The target was a cupin from Ignavibacteriota, possibly a single domain of the protein.

Target sequence: MYKVINVNNRIENGLEKEVKVLFENSRAEIALLTLRKNKTLVSHEVNVPIVIQCIAGIGELIIENGIEKKKLSLLPRTIIALEANVLHSIVSKPSVSLLLLKLSNAK

Starting minibinder: HILTARERFYIEVAESFLNALREYFEKVGDNIPEEFREAFRELLESGGDKAEFTDLLIEFAQRMVEKLSEEDREEFEDRFDDLMDRFFPF

Computed backbone of the complex, before any changes:
């Protein structure tokens, strides 16, 4: 069994924040996050490891380690892997499209 | 027919969508809520997956944004974002 998903390498008009679920099973969830108009996804964390791949546009991922903040550029083909419970936020500059992969133990 | 846990979840999603955004549906004065209910019911009966349900929600949210004034659009999108974060966290 397999599924093929094609994602657009352009950012078209739409909601300022859009999360489209592309695939989900008991071990993995794949989504496409699009941020437009300099939108900020406020600081949060996920309790499983997550992989973020920039598909299109430009943005910035901000990792918060206690007091220090680390700013990482999100450019097409950039891949960022986060361990579980890493606090982060995302800013579009002005728009960015990100493939998100959440990896979990079986539900 | 006894509703499965999956069916109960998506019904709650649909009701929350319609209730949380009711005042904006009323401002537009369109049959979007009725069309949403029909499309959602059909998807639920066909055994649609999470991707199909989130696509449907995004489609109808986009249709609302196209009809709302610039002033109302921002609050609508904030409420829709909150709903999506509640039911489909990422």
């Amino acid at each position: 069994m397999y599924k093929v998903i094609n994602v657009n390498n352009r950012i078209e008009n739409g909601l300022e924040k859009e999360v489209k679920v592309l695939f989900e099973n008991s071990r993995a969830e794949i989504a496409l996050l699009t941020l437009r108009k300099n939108k900020t996804l406020v600081s949060h964390e996920v309790n499983v490891p997550i992989v973020i791949q920039c598909i299109a546009g430009i943005g910035e991922l901000i990792i918060e380690n206690g007091i220090e903040k680390k700013k990482l550029s999100l450019l097409p083909r950039t891949i960022i892997a986060l361990e579980a419970n890493v606090l982060h936020s995302i800013v579009s500059k002005p728009s960015v499209s990100l493939l998100l992969l959440k990896l979990s133990n079986a539900k | 027919h006894i509703l499965t846990a999956r069916e109960r979840f998506y019904i709650e999603v649909a009701e929350s969508f319609l209730n949380a955004l009711r005042e904006y549906f009323e401002k537009v004065g369109d049959n979007i809520p009725e069309e949403f209910r029909e499309a959602f019911r059909e998807l639920l009966e066909s055994g649609g997956d999470k991707a199909e349900f989130t696509d449907l929600l995004i489609e109808f949210a986009q249709r609302m944004v196209e009809k709302l004034s610039e002033e109302d659009r921002e609050e609508f999108e904030d409420r829709f974002d909150d709903l999506m974060d509640r039911f489909f966290p990422f």

All structures and outcomes here were computed, so better and worse refer to predictions rather than measured affinities.

Trial 1 made E77P in helix 4 of the starting design, which served as the template, meaning the best design so far. E77 lay against target L15 and E16 and hydrogen-bonded to the E16 backbone, despite sharing that residue's charge. The mutation was predicted to impair binding severely. No reliable complex emerged. Proline cannot make that side-chain hydrogen bond and tends to break helices, and either could have been responsible.

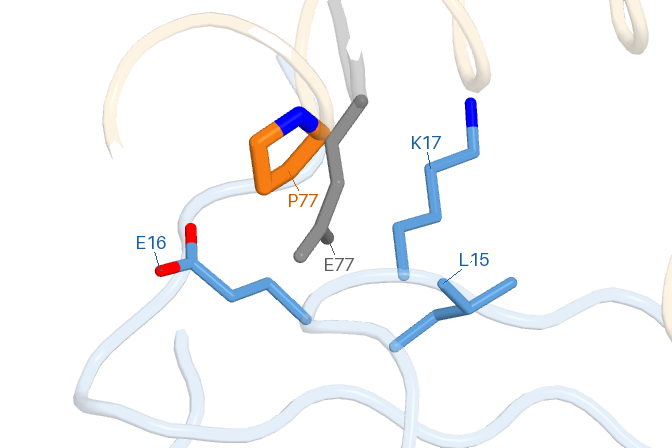
E77P overlaid on the earlier design's pose near target L15, E16 and K17, with the old side chain gray, the new one orange and target residues blue. In every panel, a dashed line is a polar contact in that particular model; the text counts only contacts that most of the models share.

Trial 2 combined K50Y, T54V and F80I. In helix 3, K50 touched target V21 and E24 and formed a salt bridge with E29, while T54 rested on V21. F80, in helix 4, met target L15. Against the template, these mutations were predicted to leave a far poorer binder. Its placement was uncertain. Losing a charge, a hydroxyl or an aromatic ring might each have mattered.

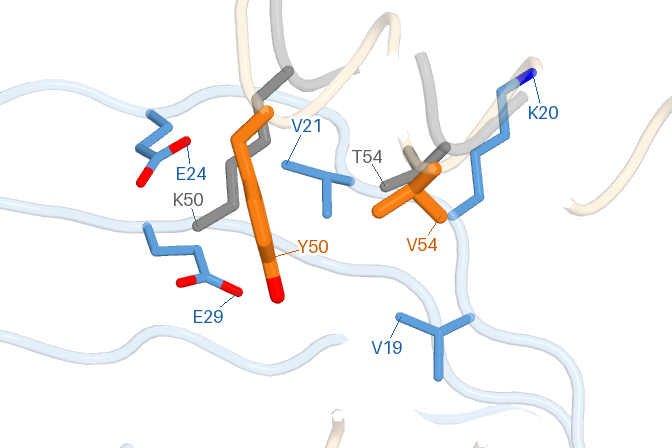
K50Y and T54V beside target V19, K20, V21, E24 and E29.

Trial 3 made P89N in the binder's C-terminal loop, where P89 hydrogen-bonded through its backbone to target K102. Following the mutation, the binder was predicted to bind about as strongly as before, and the template stayed. N89 kept the bond, although neighbouring F90 lost touch with target E29, A31 and L100. A main-chain bond needs no particular side chain, which may explain the tolerance.

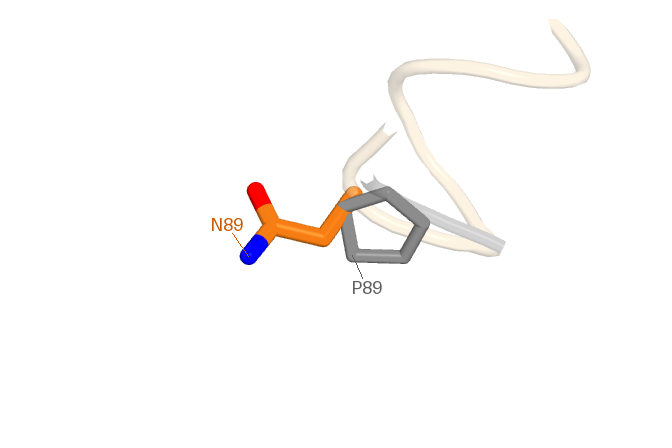
P89N, with no target residue near enough to be drawn.

Trial 4 made D49L in the loop before helix 3, where D49 only grazed target K3. The binder bearing D49L fell far short of the template in the prediction. It had no dependable position on the target. So faint a contact hardly explains this, but aspartate often caps the start of a helix, and leucine can neither do that nor complement a lysine's charge.

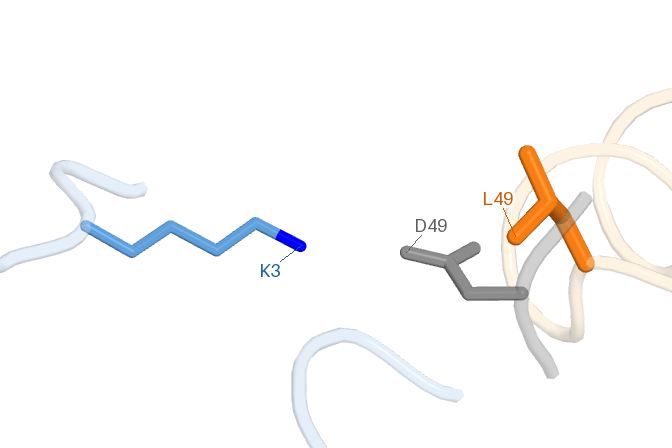
D49L overlaid on the earlier design's pose near target K3.

Trial 5 made Q62R in helix 3, where Q62 leaned on target L15. The mutation was predicted to improve binding, and this design became the template. R62 retained the L15 contact and added a salt bridge to target E18. Arginine's long stem can cover a hydrophobic neighbour while its tip reaches an acid, a benefit that apparently outweighed the nearby positive charges of target K20 and R36.

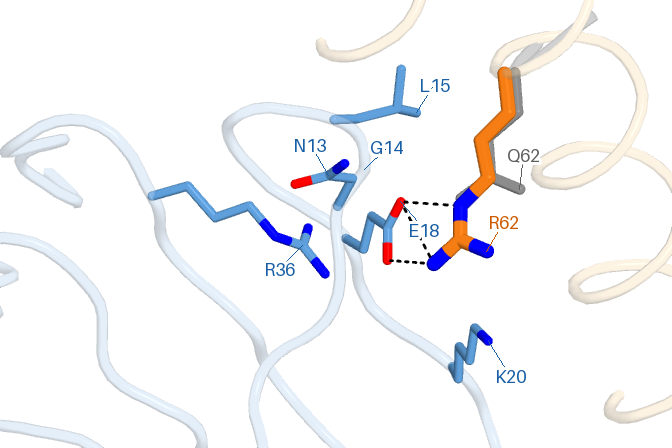
Q62R among target N13, G14, L15, E18, K20 and R36.

Trial 6 combined A51F, A61V and D81F. In helix 3, A51 touched target V21 and A61 brushed L15. In helix 4, D81 lay against target K17 and paired with K39. Compared with the template, the set was predicted to give a poorer binder. F51 met target L22 instead, V61 engaged L15, and F81 touched K17 and L41. The added hydrophobic contact may not have repaid the lost K39 salt bridge, though no mutation was tested alone.

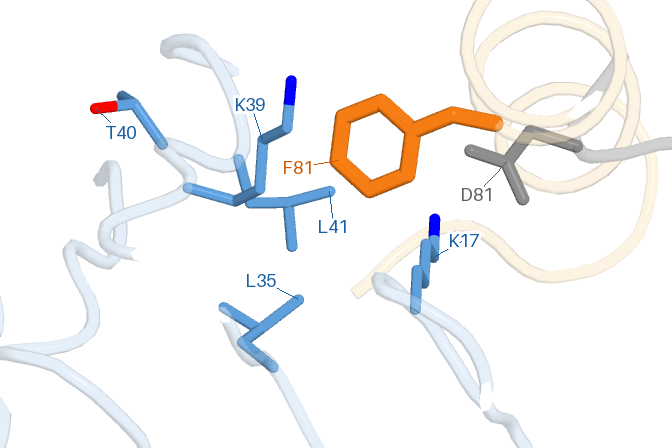
D81F near target K17, L35, K39, T40 and L41.

Trial 7 brought together T54F, D81E and P89I. T54 sat on target V21, D81 engaged K17 and K39, and the P89 backbone bonded to K102. Following these mutations, predicted binding was much weaker. No credible arrangement was found. D81E preserved the charge and position 89 had already tolerated a change, so crowding by F54 was a plausible but unproven cause.

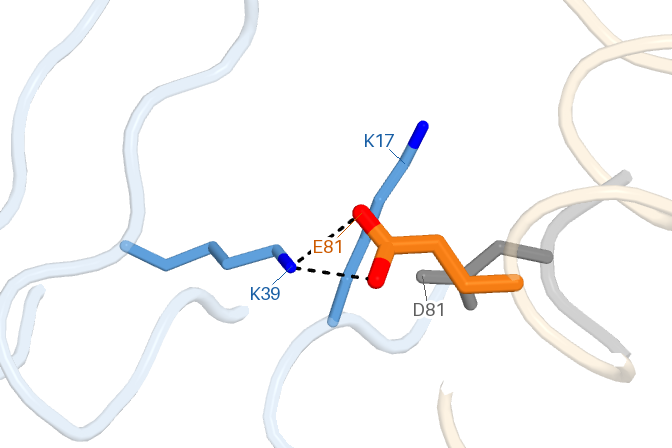
D81E beside target K17 and K39.

Trial 8 made E77M, replacing the glutamate that touched target L15 and E16 and bonded to the E16 backbone. The binder bearing it underperformed the template by a wide computed margin. It could not be placed with confidence. Methionine suits helices and removed the charge conflict, so its failure alongside proline suggested that this position needed a polar tip able to hydrogen-bond.

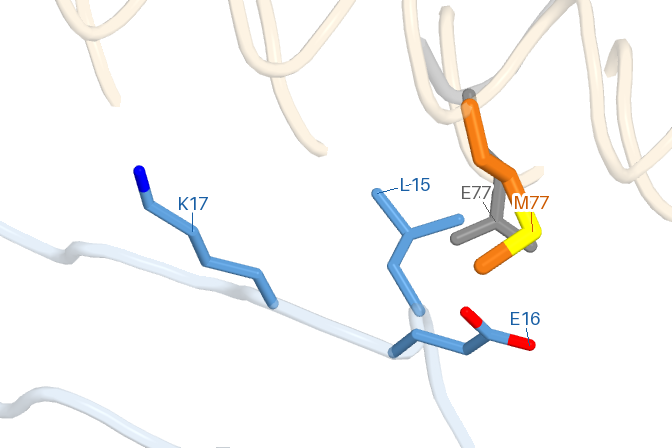
E77M near target L15, E16 and K17.

Trial 9 paired I58K with F90Y. I58, in helix 3, lay across target E18 and K20, and the terminal F90 touched V19, E29, A31, L100 and K102. The pair was expected to impair binding greatly. The modelled complex was unreliable. K58 would have exchanged a branched hydrophobic side chain for a positive charge beside target K20, but this trial could not separate that from the tyrosine's effect.

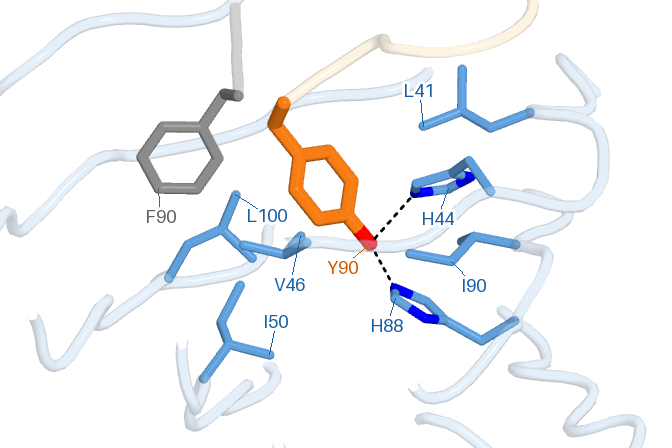
F90Y with target L41, H44, V46, I50, H88, I90 and L100.

Trial 10 combined D55N, R62M and E77Q. D55 skimmed target K20, R62 touched L15 and paired with E18, and E77 engaged L15 and E16. Against the template, the mutations were predicted to leave a poorer binder. N55 remained marginal, and Q77 kept the glutamate's contacts and hydrogen bond. M62 touched target G14 and L15, while binder A51 and V65 lost their contacts with V21 and L15, respectively. Giving up the E18 salt bridge was the likeliest cost.

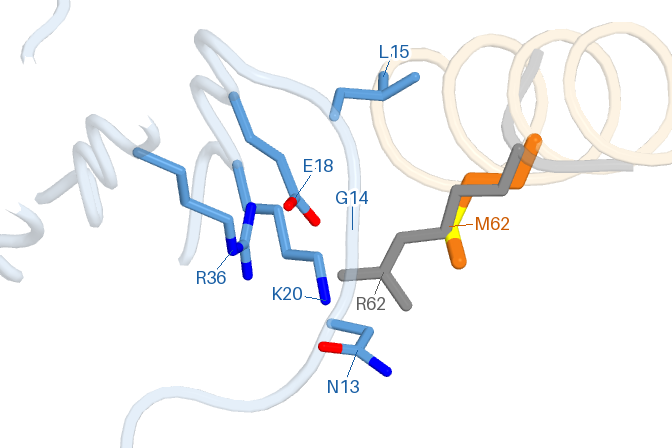
R62M among target N13, G14, L15, E18, K20 and R36.

Trial 11 combined Y24K, E77Q and F90Y. Y24, in helix 1, had no lasting target contact, E77 bonded to the target E16 backbone, and F90 lay among V19, E29, A31, L100 and K102. Following these mutations, the binder was predicted to bind more strongly, and all three entered the template.

K24 stayed clear of the target, and Q77 only brushed L15 and E16, without the charge conflict. Y90 kept the ring's contacts and added hydrogen bonds to target E29 and, through its backbone, to H44 and H88. Binder R6 paired with target E24, A51 reached L22, and T54 bonded to the V21 backbone. Added polar bonding and reduced repulsion could both have helped. The result also pointed to I58K as the problem in trial 9.

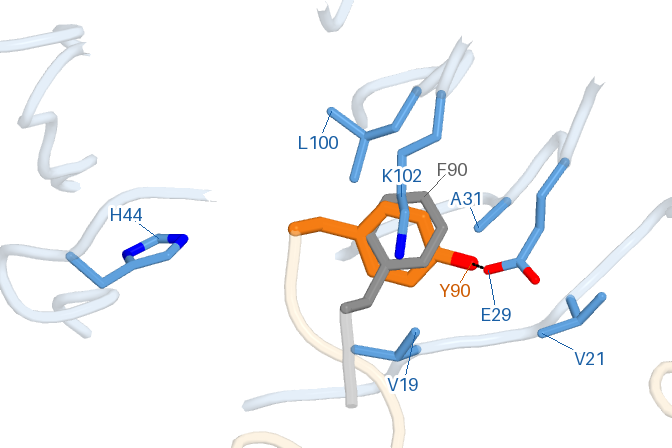
F90Y among target V19, V21, E29, A31, H44, L100 and K102.

Trial 12 combined A20G, P89N and Y90F. A20, in helix 1, made no steady target contact, P89 bonded to target K102, and Y90 made the contacts just described. The binder bearing these mutations was computed to perform far below the template. N89 kept its backbone bond, but F90 touched only target V19, V21 and L100, without the tyrosine's hydrogen bonds. Since N89 and F90 had been tolerated together earlier, helix destabilization by glycine may have contributed too.

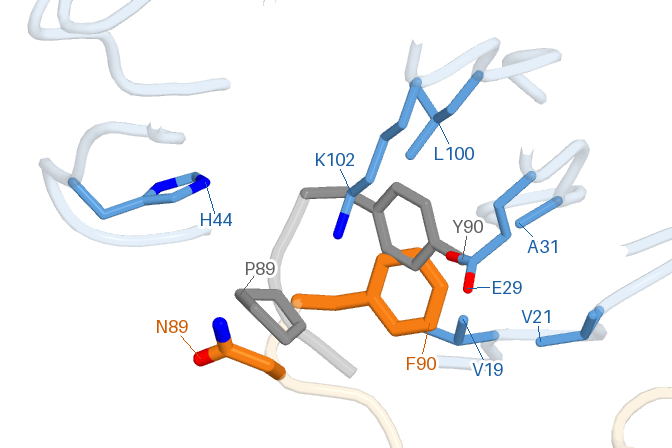
Y90F and P89N with target V19, V21, E29, A31, H44, L100 and K102.

Trial 13 paired P33A in helix 2 with F53L in helix 3, neither of which consistently touched the target. The pair was predicted to improve binding, and both were carried forward. The new residues also stayed off the interface, so contacts did not explain the gain. A change in the binder's own folding or helix packing was possible.

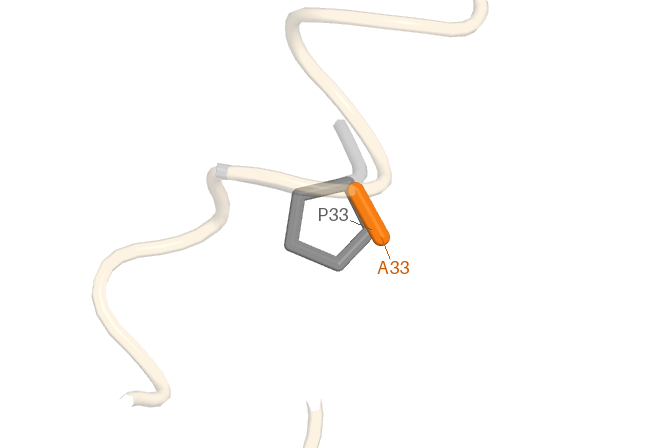
P33A, with no target residue within drawing range.

Trial 14 combined S69P, D82K and Y90L. S69, in a loop, and D82, in helix 4, lacked steady target contacts, whereas Y90 touched target V19, E29, A31, L100 and K102 and made several hydrogen bonds. Against the template, the set was predicted to yield a better binder, which took its place.

P69 and K82 remained off the interface. L90 gave up the hydrogen bonds and settled among target V19, L33, L41 and L100. Binder D49 gained a salt bridge to target K3 and Q77 closed on L15, while K50 left E29 and A51 left V21. Leucine plausibly suited its wholly aliphatic surroundings, though the other mutations may have shared the credit.

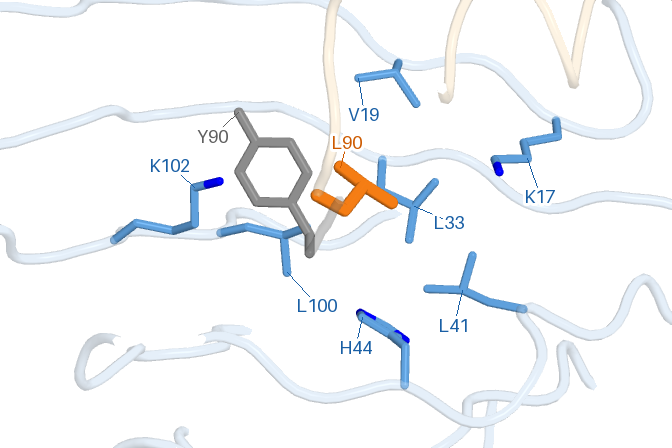
Y90L among target K17, V19, L33, L41, H44, L100 and K102.

Trial 15 paired I58Y and V65F in helix 3. I58 lay on target E18 and K20, and V65 on L15. Following the mutations, the binder was expected to bind much more weakly. Y58 touched target L15, E18 and V19 and bonded to the V19 backbone, while F65 stayed on L15. Despite new salt bridges elsewhere, binder D49 lost target K3, A51 lost L22, and T54 lost its bond to V21. The bulky rings may have shifted the helix out of its preferred seat.

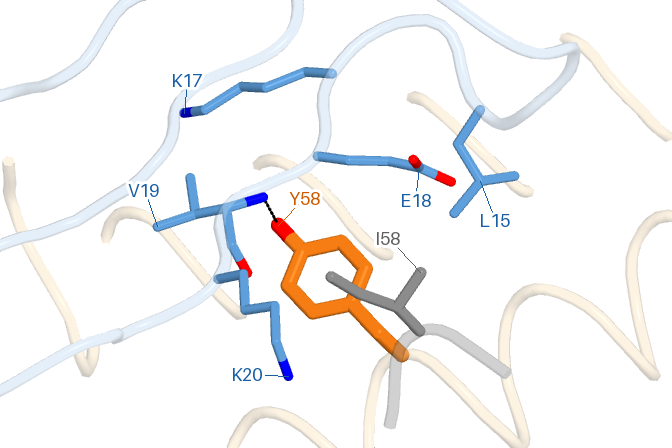
I58Y beside target L15, K17, E18, V19 and K20.

Trial 16 made K50T. K50 touched target V21 and E24, and its salt bridge was now with E24. The binder bearing K50T performed like the template in the prediction and was not adopted. T50 kept both contacts and hydrogen-bonded to E24, while binder F88 reached target V21. A small polar side chain apparently could stand in for the charge.

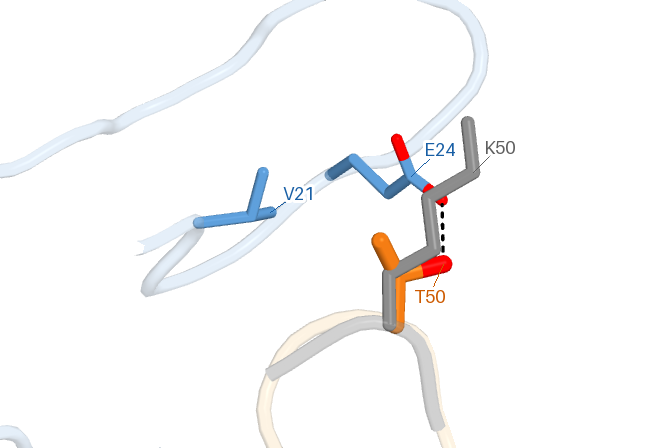
K50T next to target V21 and E24.

Trial 17 paired E74Y with P89W. E74, in helix 4, sat near the like charge of target E16, and the P89 backbone bonded to K102. The pair was predicted to impair binding severely. Y74 made no lasting contact, while W89 kept the backbone bond and also lay against K102. Binder K50 regained target E29, but D49 lost K3, A51 lost L22 and Q77 lost E16. These scattered changes suggested a shifted fit, which neither mutation could be singled out as causing.

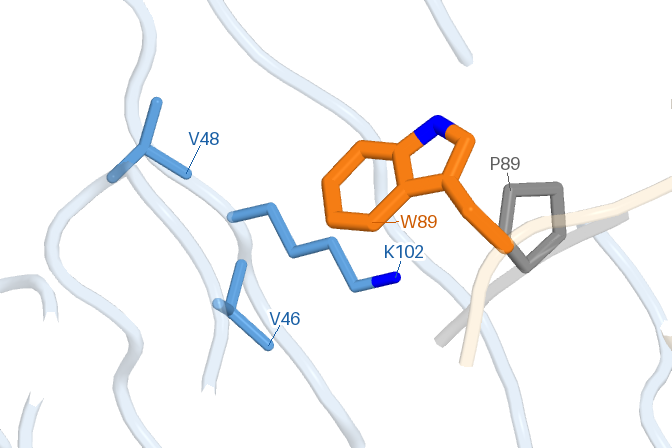
P89W near target V46, V48 and K102.

The best design came from trial 14 and carried Y24K, P33A, F53L, Q62R, S69P, E77Q, D82K and F90L. It had a confidently modelled interface and was predicted to bind far better than the start.

Final sequence: HILTARERFYIEVAESFLNALREKFEKVGDNIAEEFREAFRELLESGGDKAELTDLLIEFARRMVEKLPEEDREEFQDRFDKLMDRFFPL

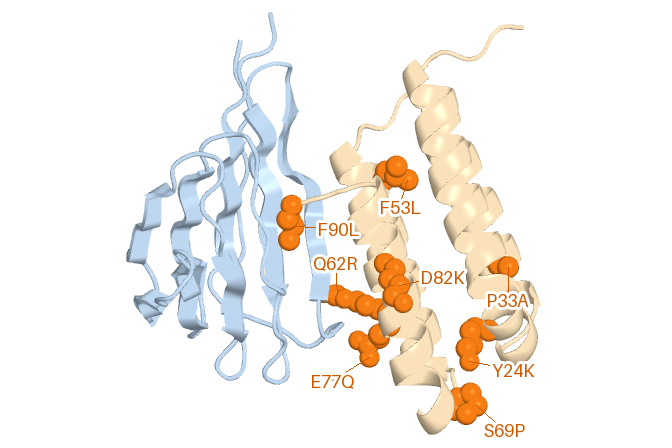
The final complex, with the target pale blue, the binder pale orange and side chains that differ from the start as orange spheres.

The predictions favored a binder that laid helices 3 and 4 against the target's L15 loop and K17 to E24 stretch. Binder R62, V65, Q77 and F80 gathered around target L15. Arginine at 62, reaching target E18, was the only predicted improvement isolated in a single mutation. Position 77 favored a polar side chain able to bond to the target E16 backbone, with glutamine avoiding the charge conflict. Compact A51, T54 and I58 suited the target strand, and position 50 accepted lysine or threonine beside target E24.

The favored design also kept acids facing target lysines, with D49 at K3, D81 at K39 and D85 at K17. Its tail offered the backbone of residue 89 to target K102 and a hydrophobic residue 90, leucine in the best design, to V19, L33, L41 and L100. The predictions disfavored leucine at 49 and proline or methionine at 77. They also argued against lysine at 58 and new aromatic bulk along the contact face of helix 3, although those changes were only tested in combination with others.